Target: FlgD/Vpr Ig-like domain-containing protein from a Poribacteria bacterium, shown here perhaps as a single domain: MWDYRSVDEPSSVESRGKKLVTLGQIKRTQLFQNYPNPFNPETWIPYRLADASDVQITIYDARGTVVRQLDLGHQRAGAYQTRGRAAHWDGTNETGEKVSSGVYFYQLQADNVSLLRKMVILQ
Starting binder, a minibinder of 85 residues: DKEEIRILKFLLILLKNIFENDEDDDTVDIVKEQLSEFPSGESDEFIRELERYFKSDDKEKFKKIIKKLIEFVERQLEKMEEEEQ

Modelled complex:
Amino acid sequence: MWDYRSVDEPSSVESRGKKLVTLGQIKRTQLFQNYPNPFNPETWIPYRLADASDVQITIYDARGTVVRQLDLGHQRAGAYQTRGRAAHWDGTNETGEKVSSGVYFYQLQADNVSLLRKMVILQ
Amino acid sequence: DKEEIRILKFLLILLKNIFENDEDDDTVDIVKEQLSEFPSGESDEFIRELERYFKSDDKEKFKKIIKKLIEFVERQLEKMEEEEQ
């Protein structure tokens, strides 16, 4: 469990100032469970970047059709887990239409890293 | 055709995720559903192996099955792309 209140810049080796979240962020890029899940009609997709990366999130339905792409652009290494920093999906496709209730997948692509997780929309 | 190529590519994404990460009920269920659409007897064997070893104590056997399935889907994708020229 990360602690957003205690996110310090990982800039020093002081042992007391290091948080578990800070240590985890340095090691690897991660994709986390969206919140809320299930959701209606919107959700936030939290992730961490080990390195500065060009980031995109692709959303697929259960049949593998791309329903939405979120181009997040170039981002610094760090945590993108709070509502102000995480990716956001409003449950609509590329033409702004609400998608059907069901199982969807979101794929984080951060340069050469690809991670996939599942989400459920109830609408 | 284009629809089948898209499905095969998505199946590869799912399988590679299963191979590298924790086993997930819904992801494995989607894989089985897609395999049942294949007209091949090989797909039936893969479905039985997935059902037998999913969340079993033999994690290495499960990963071997996923690797074989990735190779199978890659062969099918190659055939489909050759037909499209």
């Amino acid at each position: 469990m990360w602690d957003y209140r205690s996110v310090d810049e990982p800039s020093s080796v002081e042992s007391r100032g290091k948080k578990l979240v800070t240590l985890g962020q340095i090691k690897r890029t991660q994709l986390f469970q969206n919140y809320p899940n299930p959701f209606n009609p919107e959700t936030w997709i939290p992730y961490r970047l080990a390195d500065a990366s060009d980031v995109q999130i692709t959303i697929y339905d259960a049949r593998g059709t791309v329903v939405r792409q979120l181009d997040l652009g170039h981002q610094r290494a760090g945590a993108y887990q709070t509502r102000g920093r995480a990716a956001h999906w409003d449950g609509t496709n590329e033409t702004g239409e609400k998608v059907s209730s069901g199982v969807y997948f979101y794929q984080l692509q951060a340069d050469n890293v690809s991670l996939l997780r599942k989400m459920v929309i109830l609408q | 055709d284009k629809e089948e190529i898209r499905i095969l590519k998505f199946l590869l994404i799912l399988l590679k995720n299963i191979f590298e990460n924790d086993e997930d009920d819904d992801t494995v269920d989607i894989v089985k559903e897609q395999l049942s659409e294949f007209p091949s007897g090989e797909s039936d064997e893969f479905i039985r192996e997935l059902e037998r070893y999913f969340k079993s104590d033999d994690k290495e056997k499960f990963k071997k099955i996923i690797k074989k399935l990735i190779e199978f889907v890659e062969r099918q994708l190659e055939k489909m792309e050759e037909e499209e020229q």

Nothing here has been measured in a laboratory: the structures are computed models, and each effect is called from how favorably a structure prediction model rates the interface.

## Mutant 1: positions 6, 10 and 14

Q: What happens with methionine in place of Arg6, Phe10 and Leu14, all on the binder's helix 1? Arg6 hydrogen-bonds to the backbone of the target's Arg63 and Gly64 and to Thr65. Phe10 packs against target Tyr60, Arg63, Gly64 and Phe105, and Leu14 against Phe105.

A: Predicted binding is much weaker, and the starting design remains the best design so far. The model finds no dependable placement, so new contacts cannot be read. Methionine offers neither arginine's charge nor phenylalanine's aromatic ring, which may be part of the reason, but the three replacements are not separated.

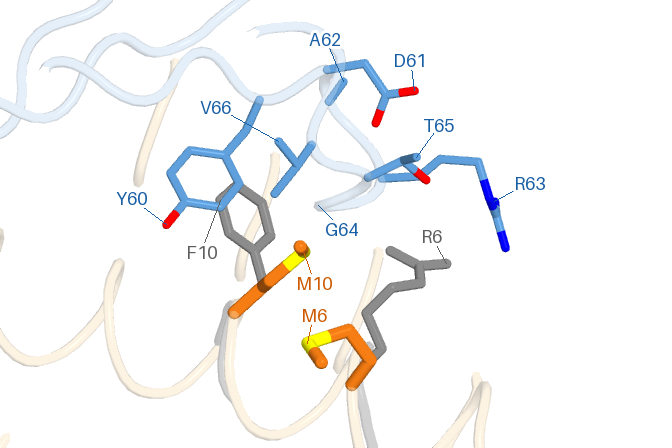
Methionine in place of Phe10 and Arg6, laid onto the earlier pose near target Tyr60, Arg63, Gly64 and Thr65, with old side chains gray, new ones orange and target residues blue. Dashes in these pictures mark polar contacts in a single prediction; the text goes by what most predictions agree on, which may be fewer bonds.

## Mutant 2: positions 7 and 13

Q: How do methionine in place of Ile7 and asparagine in place of Ile13 fare together on helix 1? Ile7 only grazes the target's Arg63, while Ile13 packs against target Leu116.

A: This mutant comes out behind in the prediction, and the starting design is kept. Its pose is too uncertain for contacts to be described. Asparagine is polar where isoleucine met a greasy leucine, a plausible cause, though the change at position 7 may contribute.

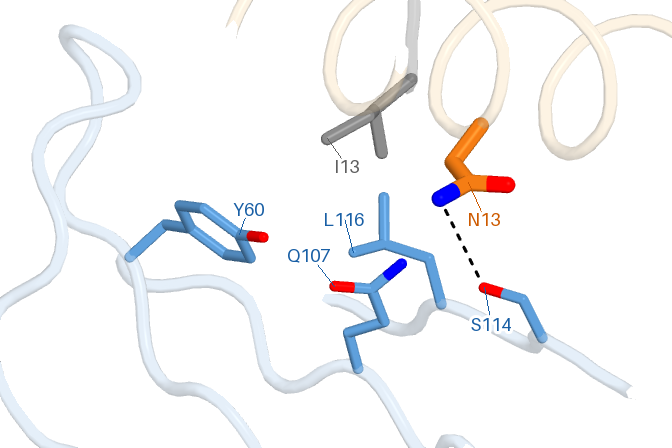
Asparagine in place of Ile13, with target Tyr60, Gln107, Ser114 and Leu116.

## Mutant 3: positions 6 and 17

Q: Can helix 1 take glycine in place of Arg6 and aspartate in place of Asn17? Arg6 makes the hydrogen bonds to target Arg63, Gly64 and Thr65; Asn17 packs against target Leu116.

A: Together the replacements are predicted to be severely damaging, and the best design so far is unchanged. No reliable pose emerges. Glycine has no side chain to replace arginine's hydrogen bonds, which probably hurts, but the new negative charge at position 17 could also matter.

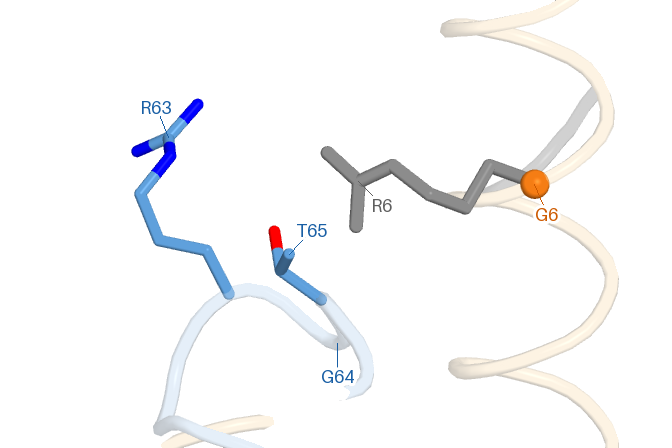
Glycine in place of Arg6, laid onto the earlier pose beside target Arg63, Gly64 and Thr65.

## Mutant 4: positions 14 and 20

Q: What do histidine in place of Leu14 and glutamine in place of Glu20 do? Both sit on helix 1. Leu14 packs against target Phe105; Glu20 has no lasting contact with the target.

A: The pair is predicted to be tolerated, with binding about level, and it is not carried forward. His14 packs on target Phe105 and Leu116, and Gln20 on Leu115. Ile13 also gains packing on Tyr60 and Gln107. Against that, Arg6 loses its hydrogen bonds to Thr65 and the Gly64 backbone, while Asp24 loses its salt bridge with Lys118. Gains and losses may roughly cancel.

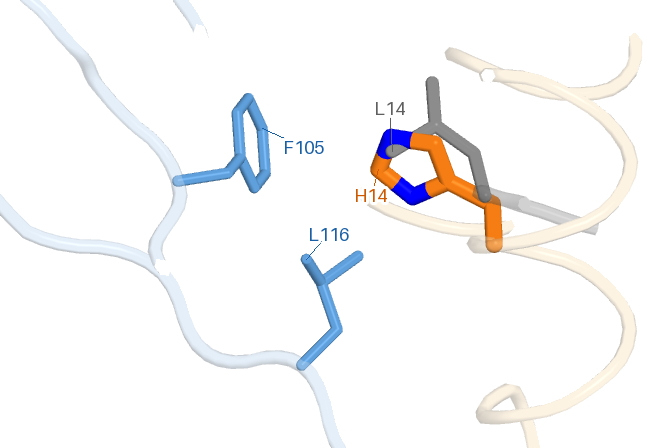
Histidine in place of Leu14, with target Phe105 and Leu116.

## Mutant 5: positions 6 and 26

Q: Does the interface accept glutamine in place of Arg6 and glutamate in place of Asp26? Arg6 hydrogen-bonds to target Arg63, Gly64 and Thr65. Asp26, on helix 2, forms a salt bridge with target Lys118.

A: Predicted binding drops sharply, so the starting design still leads. The model offers no trustworthy contacts. Glutamine can hydrogen-bond but is shorter than arginine and uncharged, which may be why it falls short. Glutamate keeps the negative charge at position 26, yet its own effect is hidden here.

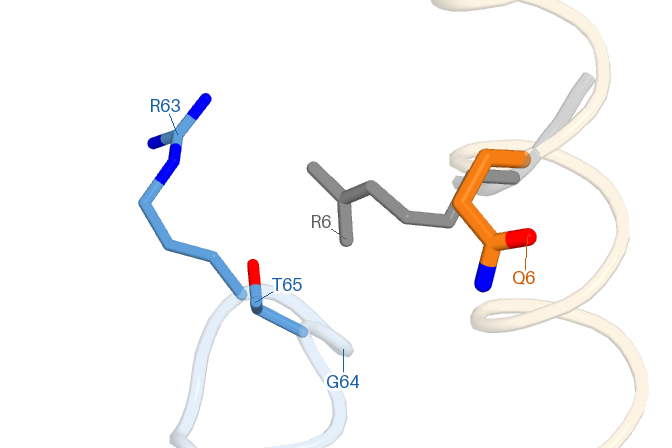
Glutamine in place of Arg6, laid onto the earlier pose beside target Arg63, Gly64 and Thr65.

## Mutant 6: positions 10 and 27

Q: What follows from leucine in place of Phe10 on helix 1 and isoleucine in place of Thr27 on helix 2? Phe10 packs on target Tyr60, Arg63, Gly64 and Phe105; Thr27 only brushes Phe105.

A: The mutant falls far behind in the prediction and is set aside. Its placement is not dependable. Leucine is greasy but smaller than phenylalanine and not aromatic, so it may fill the site near Tyr60 and Phe105 poorly. The share owed to Ile27 is unknown.

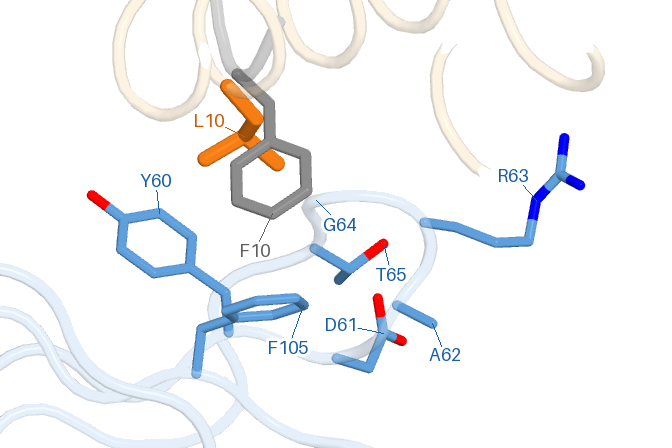
Leucine in place of Phe10, laid onto the earlier pose near target Tyr60, Arg63, Gly64 and Phe105.

## Mutant 7: positions 35 and 49

Q: Do methionine in place of Leu35 on helix 2 and glutamine in place of Glu49 on helix 3 matter? Neither original residue has a steady contact with the target.

A: Predicted binding is essentially unchanged, and the starting design is retained. The new residues do not reach the target either. Arg6 loses its hydrogen bond to target Thr65, with no clear link to the replacements. Distance from the interface is the likely reason for so small an effect.

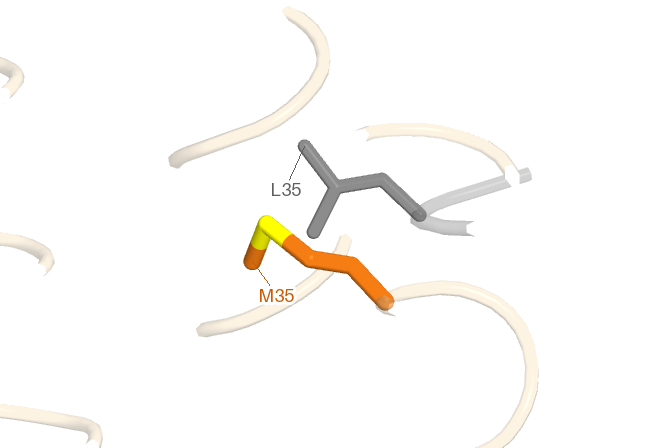
Methionine in place of Leu35, with no target residue close enough to be drawn.

## Mutant 8: positions 6 and 26

Q: Is positive charge enough at position 6? This mutant has lysine in place of Arg6, which hydrogen-bonds to target Arg63, Gly64 and Thr65, and asparagine in place of Asp26, which pairs with target Lys118.

A: The combination is predicted to be highly damaging, leaving the best design so far as it was. No confident contacts can be listed. Lysine keeps the charge but has fewer hydrogen-bonding groups than arginine, a possible cause. Asparagine also gives up the charge facing Lys118, so blame cannot be assigned.

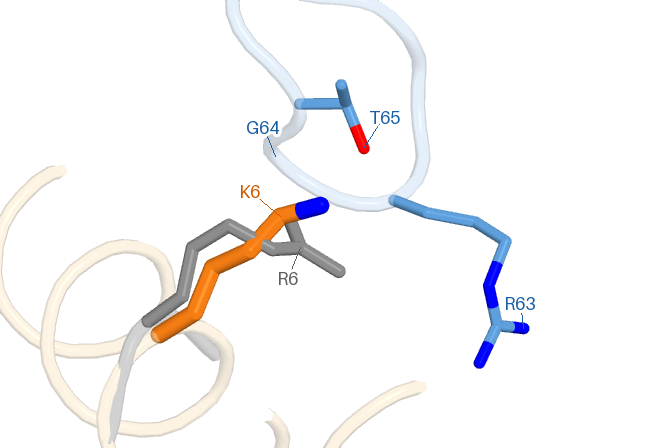
Lysine in place of Arg6, laid onto the earlier pose beside target Arg63, Gly64 and Thr65.

## Mutant 9: positions 10 and 26

Q: How does the design respond to leucine in place of Phe10 and valine in place of Asp26? Phe10 packs on target Tyr60, Arg63, Gly64 and Phe105, and Asp26 holds a salt bridge with target Lys118.

A: Much weaker binding is predicted, and the starting design stays in front. The pose is again unreliable. Losing the aromatic ring at position 10 and the negative charge at position 26 could each hurt; this mutant cannot tell them apart.

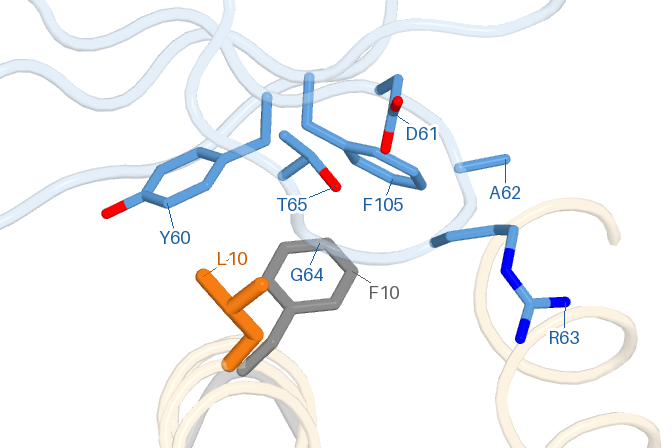
Leucine in place of Phe10, laid onto the earlier pose near target Tyr60, Arg63, Gly64 and Phe105.

## Mutant 10: positions 6, 13 and 34

Q: What of glutamate in place of Arg6, glutamine in place of Ile13 and leucine in place of Gln34? Arg6 hydrogen-bonds to target Arg63, Gly64 and Thr65, Ile13 packs on Leu116, and Gln34, on helix 2, just grazes Ala62 and Arg63.

A: It comes out behind in the prediction, so nothing is carried forward. Contacts cannot be assigned with confidence. Glutamate reverses arginine's charge, and glutamine puts a polar group against Leu116; either may contribute, as may Leu34.

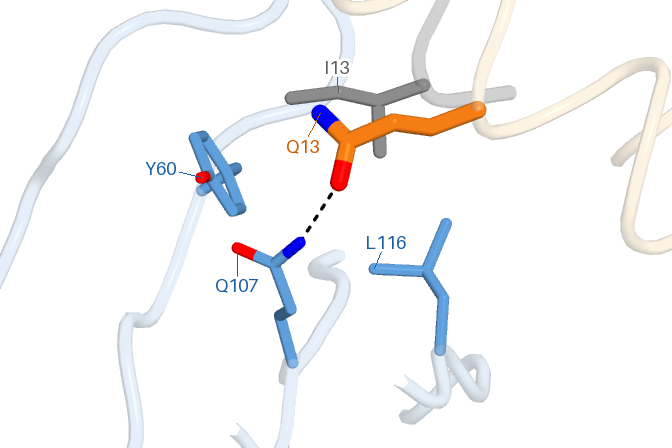
Glutamine in place of Ile13, with target Tyr60, Gln107 and Leu116.

## Mutant 11: positions 17 and 27

Q: What changes with serine in place of Asn17 on helix 1 and isoleucine in place of Thr27 on helix 2? Asn17 packs on target Leu116, while Thr27 barely meets Phe105.

A: Predicted binding is far stronger, and this mutant becomes the best design so far. Ser17 keeps the packing on target Leu116, and Ile27 now packs on Phe105. Nearby, Asn21 hydrogen-bonds to the Leu116 backbone and Asp24 packs on Lys118. A larger, greasier residue beside Phe105 is a likely help, though the two replacements were not tested apart.

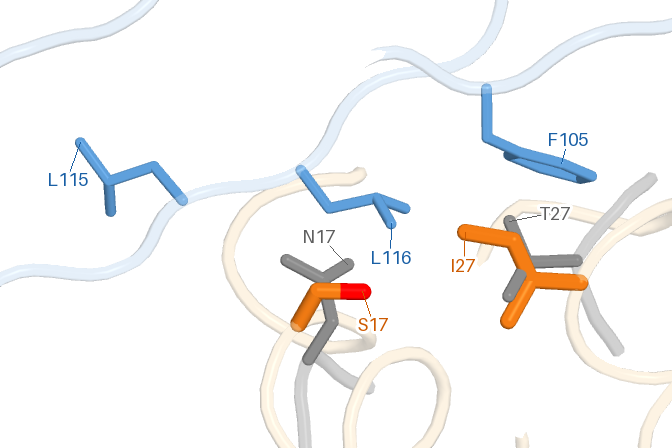
Serine in place of Asn17 and isoleucine in place of Thr27, with target Phe105, Leu115 and Leu116.

## Mutant 12: positions 14 and 20

Q: On this new background, how do histidine in place of Leu14 and glutamine in place of Glu20 behave? Leu14 packs on target Phe105, and Glu20 lightly touches Leu115 and Arg117.

A: Predicted binding is weaker, so Mutant 11 remains the best design so far. The pose shifts. His14 packs on target Phe105 and Leu116; Gln20 hydrogen-bonds to the backbone of Asn112 and Ser114 and packs on Val113. Glu3 gains a salt bridge with Arg63. However, Arg6 and Asn21 lose backbone hydrogen bonds to Gly64 and Leu116, and Arg6 lies near the like-charged Arg63. These costs may outweigh the gains.

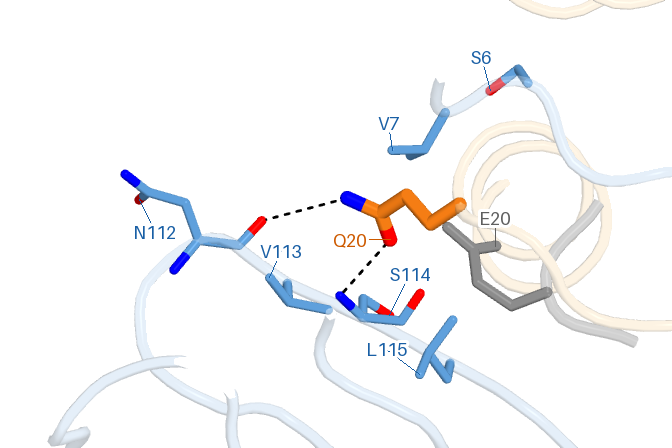
Glutamine in place of Glu20, with the old binder laid onto the new pose near target Asn112, Val113, Ser114 and Leu115.

## Mutant 13: positions 20 and 21

Q: Can glutamine in place of Glu20 and glycine in place of Asn21 be combined? Glu20 lightly touches target Leu115 and Arg117; Asn21, in the loop after helix 1, hydrogen-bonds to the Leu116 backbone.

A: The pair is predicted to be damaging, and Mutant 11 is kept. Gln20 merely brushes target Ser114, Gly21 makes no steady contact, and Leu14 loses its packing on Phe105. Glycine has no side chain to restore asparagine's hydrogen bond, a probable part of the loss.

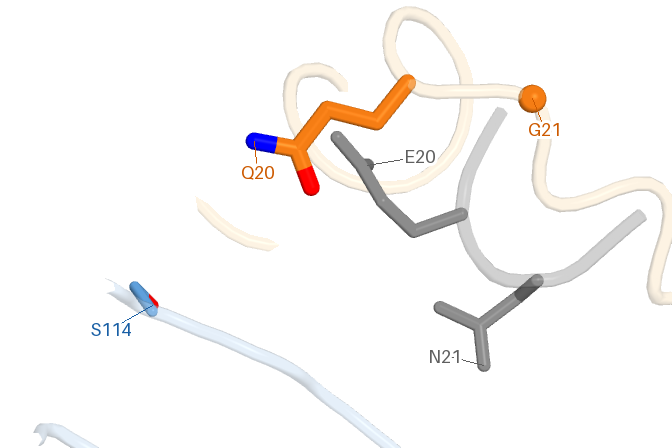
Glycine in place of Asn21 and glutamine in place of Glu20, with the old binder laid onto the new pose near target Ser114.

## Mutant 14: positions 14 and 34

Q: What is the effect of histidine in place of Leu14 with tyrosine in place of Gln34? Leu14 packs on target Phe105; Gln34 has no steady contact.

A: This one trails in the prediction, and Mutant 11 still leads. In a shifted pose, His14 packs on target Phe105 and Leu116, while Tyr34 barely reaches Ala62. Arg6 loses its hydrogen bond to the Gly64 backbone, and Asp24 loses both packing and its salt bridge with Lys118. The lost charge pairing may explain some of the drop.

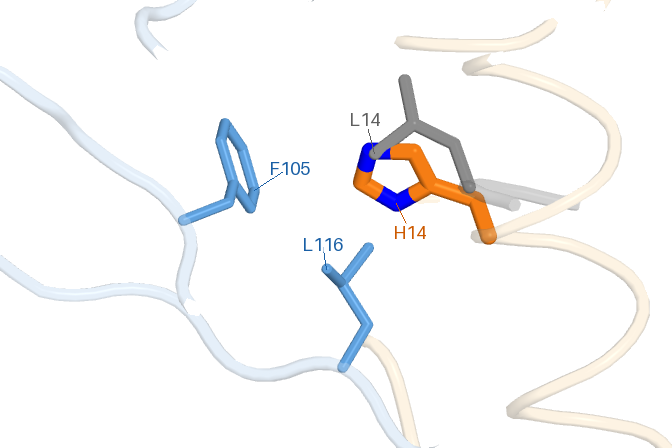
Histidine in place of Leu14, with target Phe105 and Leu116.

## Mutant 15: positions 14, 30 and 47

Q: What results from histidine in place of Leu14, serine in place of Ile30 and alanine in place of Ile47? Leu14 packs on target Phe105, Ile30 on helix 2 packs on Ala62 and Phe105, and Ile47 on helix 3 has no steady contact.

A: The set is predicted to be advantageous and becomes the best design so far. The pose shifts: His14 packs on target Leu116, Ser30 keeps only Phe105, and Ala47 stays out of contact. Ser17 gains packing on Leu115 and a hydrogen bond to the Leu116 backbone, while Asn21 loses its bond there. The smaller Ser30 may let the helices settle differently, but no single replacement earns the credit.

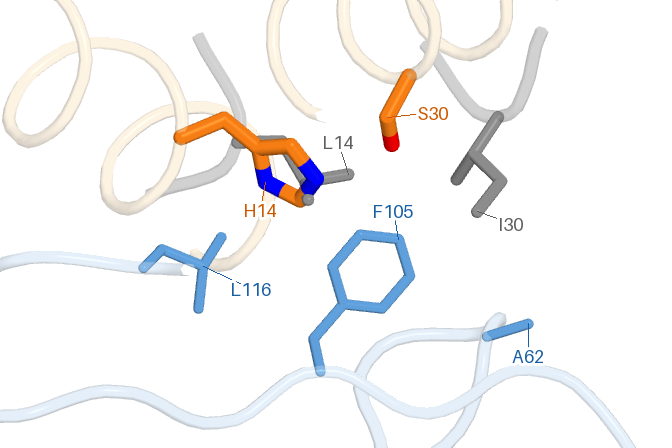
Histidine in place of Leu14 and serine in place of Ile30, with target Ala62, Phe105 and Leu116.

## Mutant 16: positions 20 and 34

Q: Now consider glutamine in place of Glu20 and tyrosine in place of Gln34. Glu20 barely touches target Leu115, and Gln34 has no steady contact.

A: Predicted binding is stronger, and this mutant takes over as the best design so far. Gln20 hydrogen-bonds to the backbone of target Asn112 and Ser114 and packs on Val113; Tyr34 hydrogen-bonds to the Ala62 backbone. Asp26 loses its salt bridge with Lys118. The new polar contacts plausibly outweigh that loss, although the pair was not split.

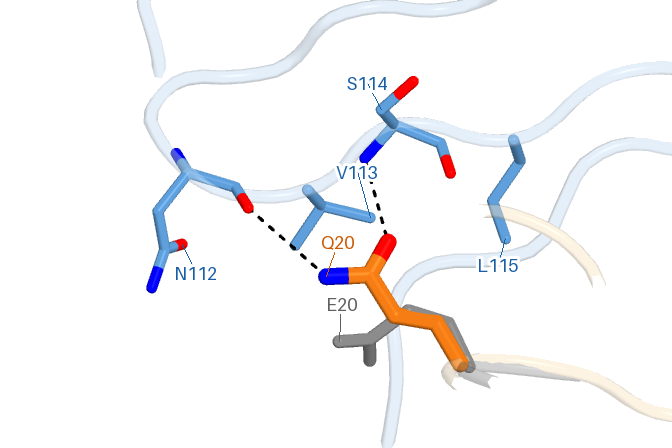
Glutamine in place of Glu20, with target Asn112, Val113, Ser114 and Leu115.

## Mutant 17: positions 31, 59 and 67

Q: Do residues away from the target matter? Here alanine stands in place of Val31 on helix 2, valine in place of Lys59 and glutamate in place of Lys67, both on helix 4. None of the originals has a steady target contact.

A: Predicted binding is much weaker, and Mutant 16 is retained. The pose loses its reliability, so contacts do not explain the result. Changes in size and charge may disturb the binder's own fold, but that is only a possibility.

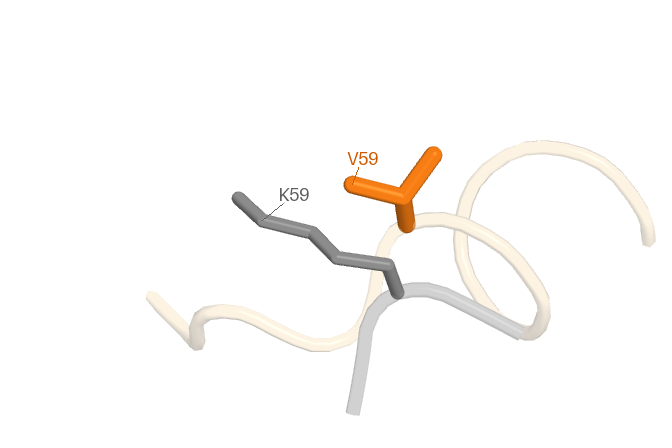
Valine in place of Lys59, laid onto the earlier pose, with no target residue close enough to be drawn.

## Mutant 18: positions 40 and 62

Q: How does the design take proline in place of Ser40, in a loop, and leucine in place of Phe62, on helix 4? Neither original steadily touches the target.

A: The mutant comes out far behind in the prediction, so Mutant 16 is kept. The new residues make no steady contact either, yet Ile13 loses packing on target Gln107, and Ser17 and Gln20 lose hydrogen bonds to the backbone of Leu116 and Asn112. Rigid proline or the smaller leucine may upset the binder's shape; the contacts alone do not settle it.

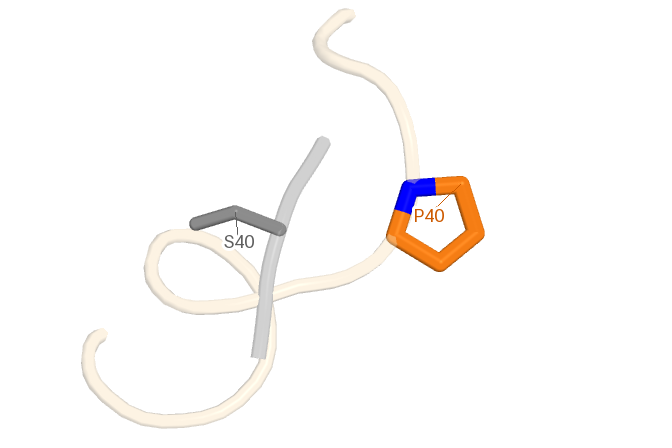
Proline in place of Ser40, with the old binder laid onto the new pose and no target residue close enough to be drawn.

## The best design and what this target wants

Mutant 16 is the overall best, with predicted binding far stronger than the starting design's: DKEEIRILKFLLIHLKSIFQNDEDDDIVDSVKEYLSEFPSGESDEFARELERYFKSDDKEKFKKIIKKLIEFVERQLEKMEEEEQ

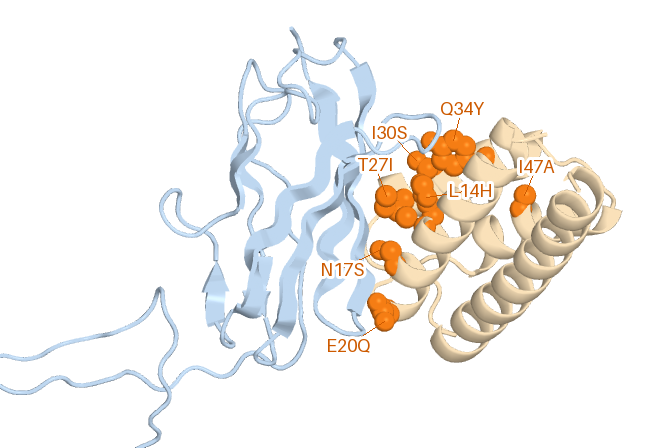
The whole final complex, with the target pale blue, the binder pale orange and the side chains that differ from the start shown as orange spheres.

The predictions favor a binder whose helix 1 carries most of the interface. Position 6 appears to want arginine, which bonds with target Arg63 and Thr65: methionine, glycine, glutamine, lysine and glutamate all appear in losing mutants, though always with other replacements. Position 10 seems to want phenylalanine against Tyr60, Gly64 and Phe105, since mutants with leucine or methionine fall far behind. Position 13 favors greasy isoleucine near Leu116 over polar asparagine or glutamine, with the same caution.

Other positions depend on their surroundings. Histidine at 14 and glutamine at 20 appear in level, losing and winning mutants, so neither is a safe improvement alone. In the final design, small Ser17 and polar Gln20 bond to the target's backbone, as does Tyr34 from helix 2. Ile27 supplies greasy packing on Phe105 and Leu116, beside small Ser30.

Negative charge suits the basic rim: in the final model, Glu3 and Glu37 pair with target Arg63, Glu23 with Arg28, and Asp24 with Arg117. Asp26 packs on Lys118, but its replacements were never tested alone. The predictions advise against trimming Arg6 or Phe10, placing polar groups at position 13, or assuming that residues far from the target can be changed freely.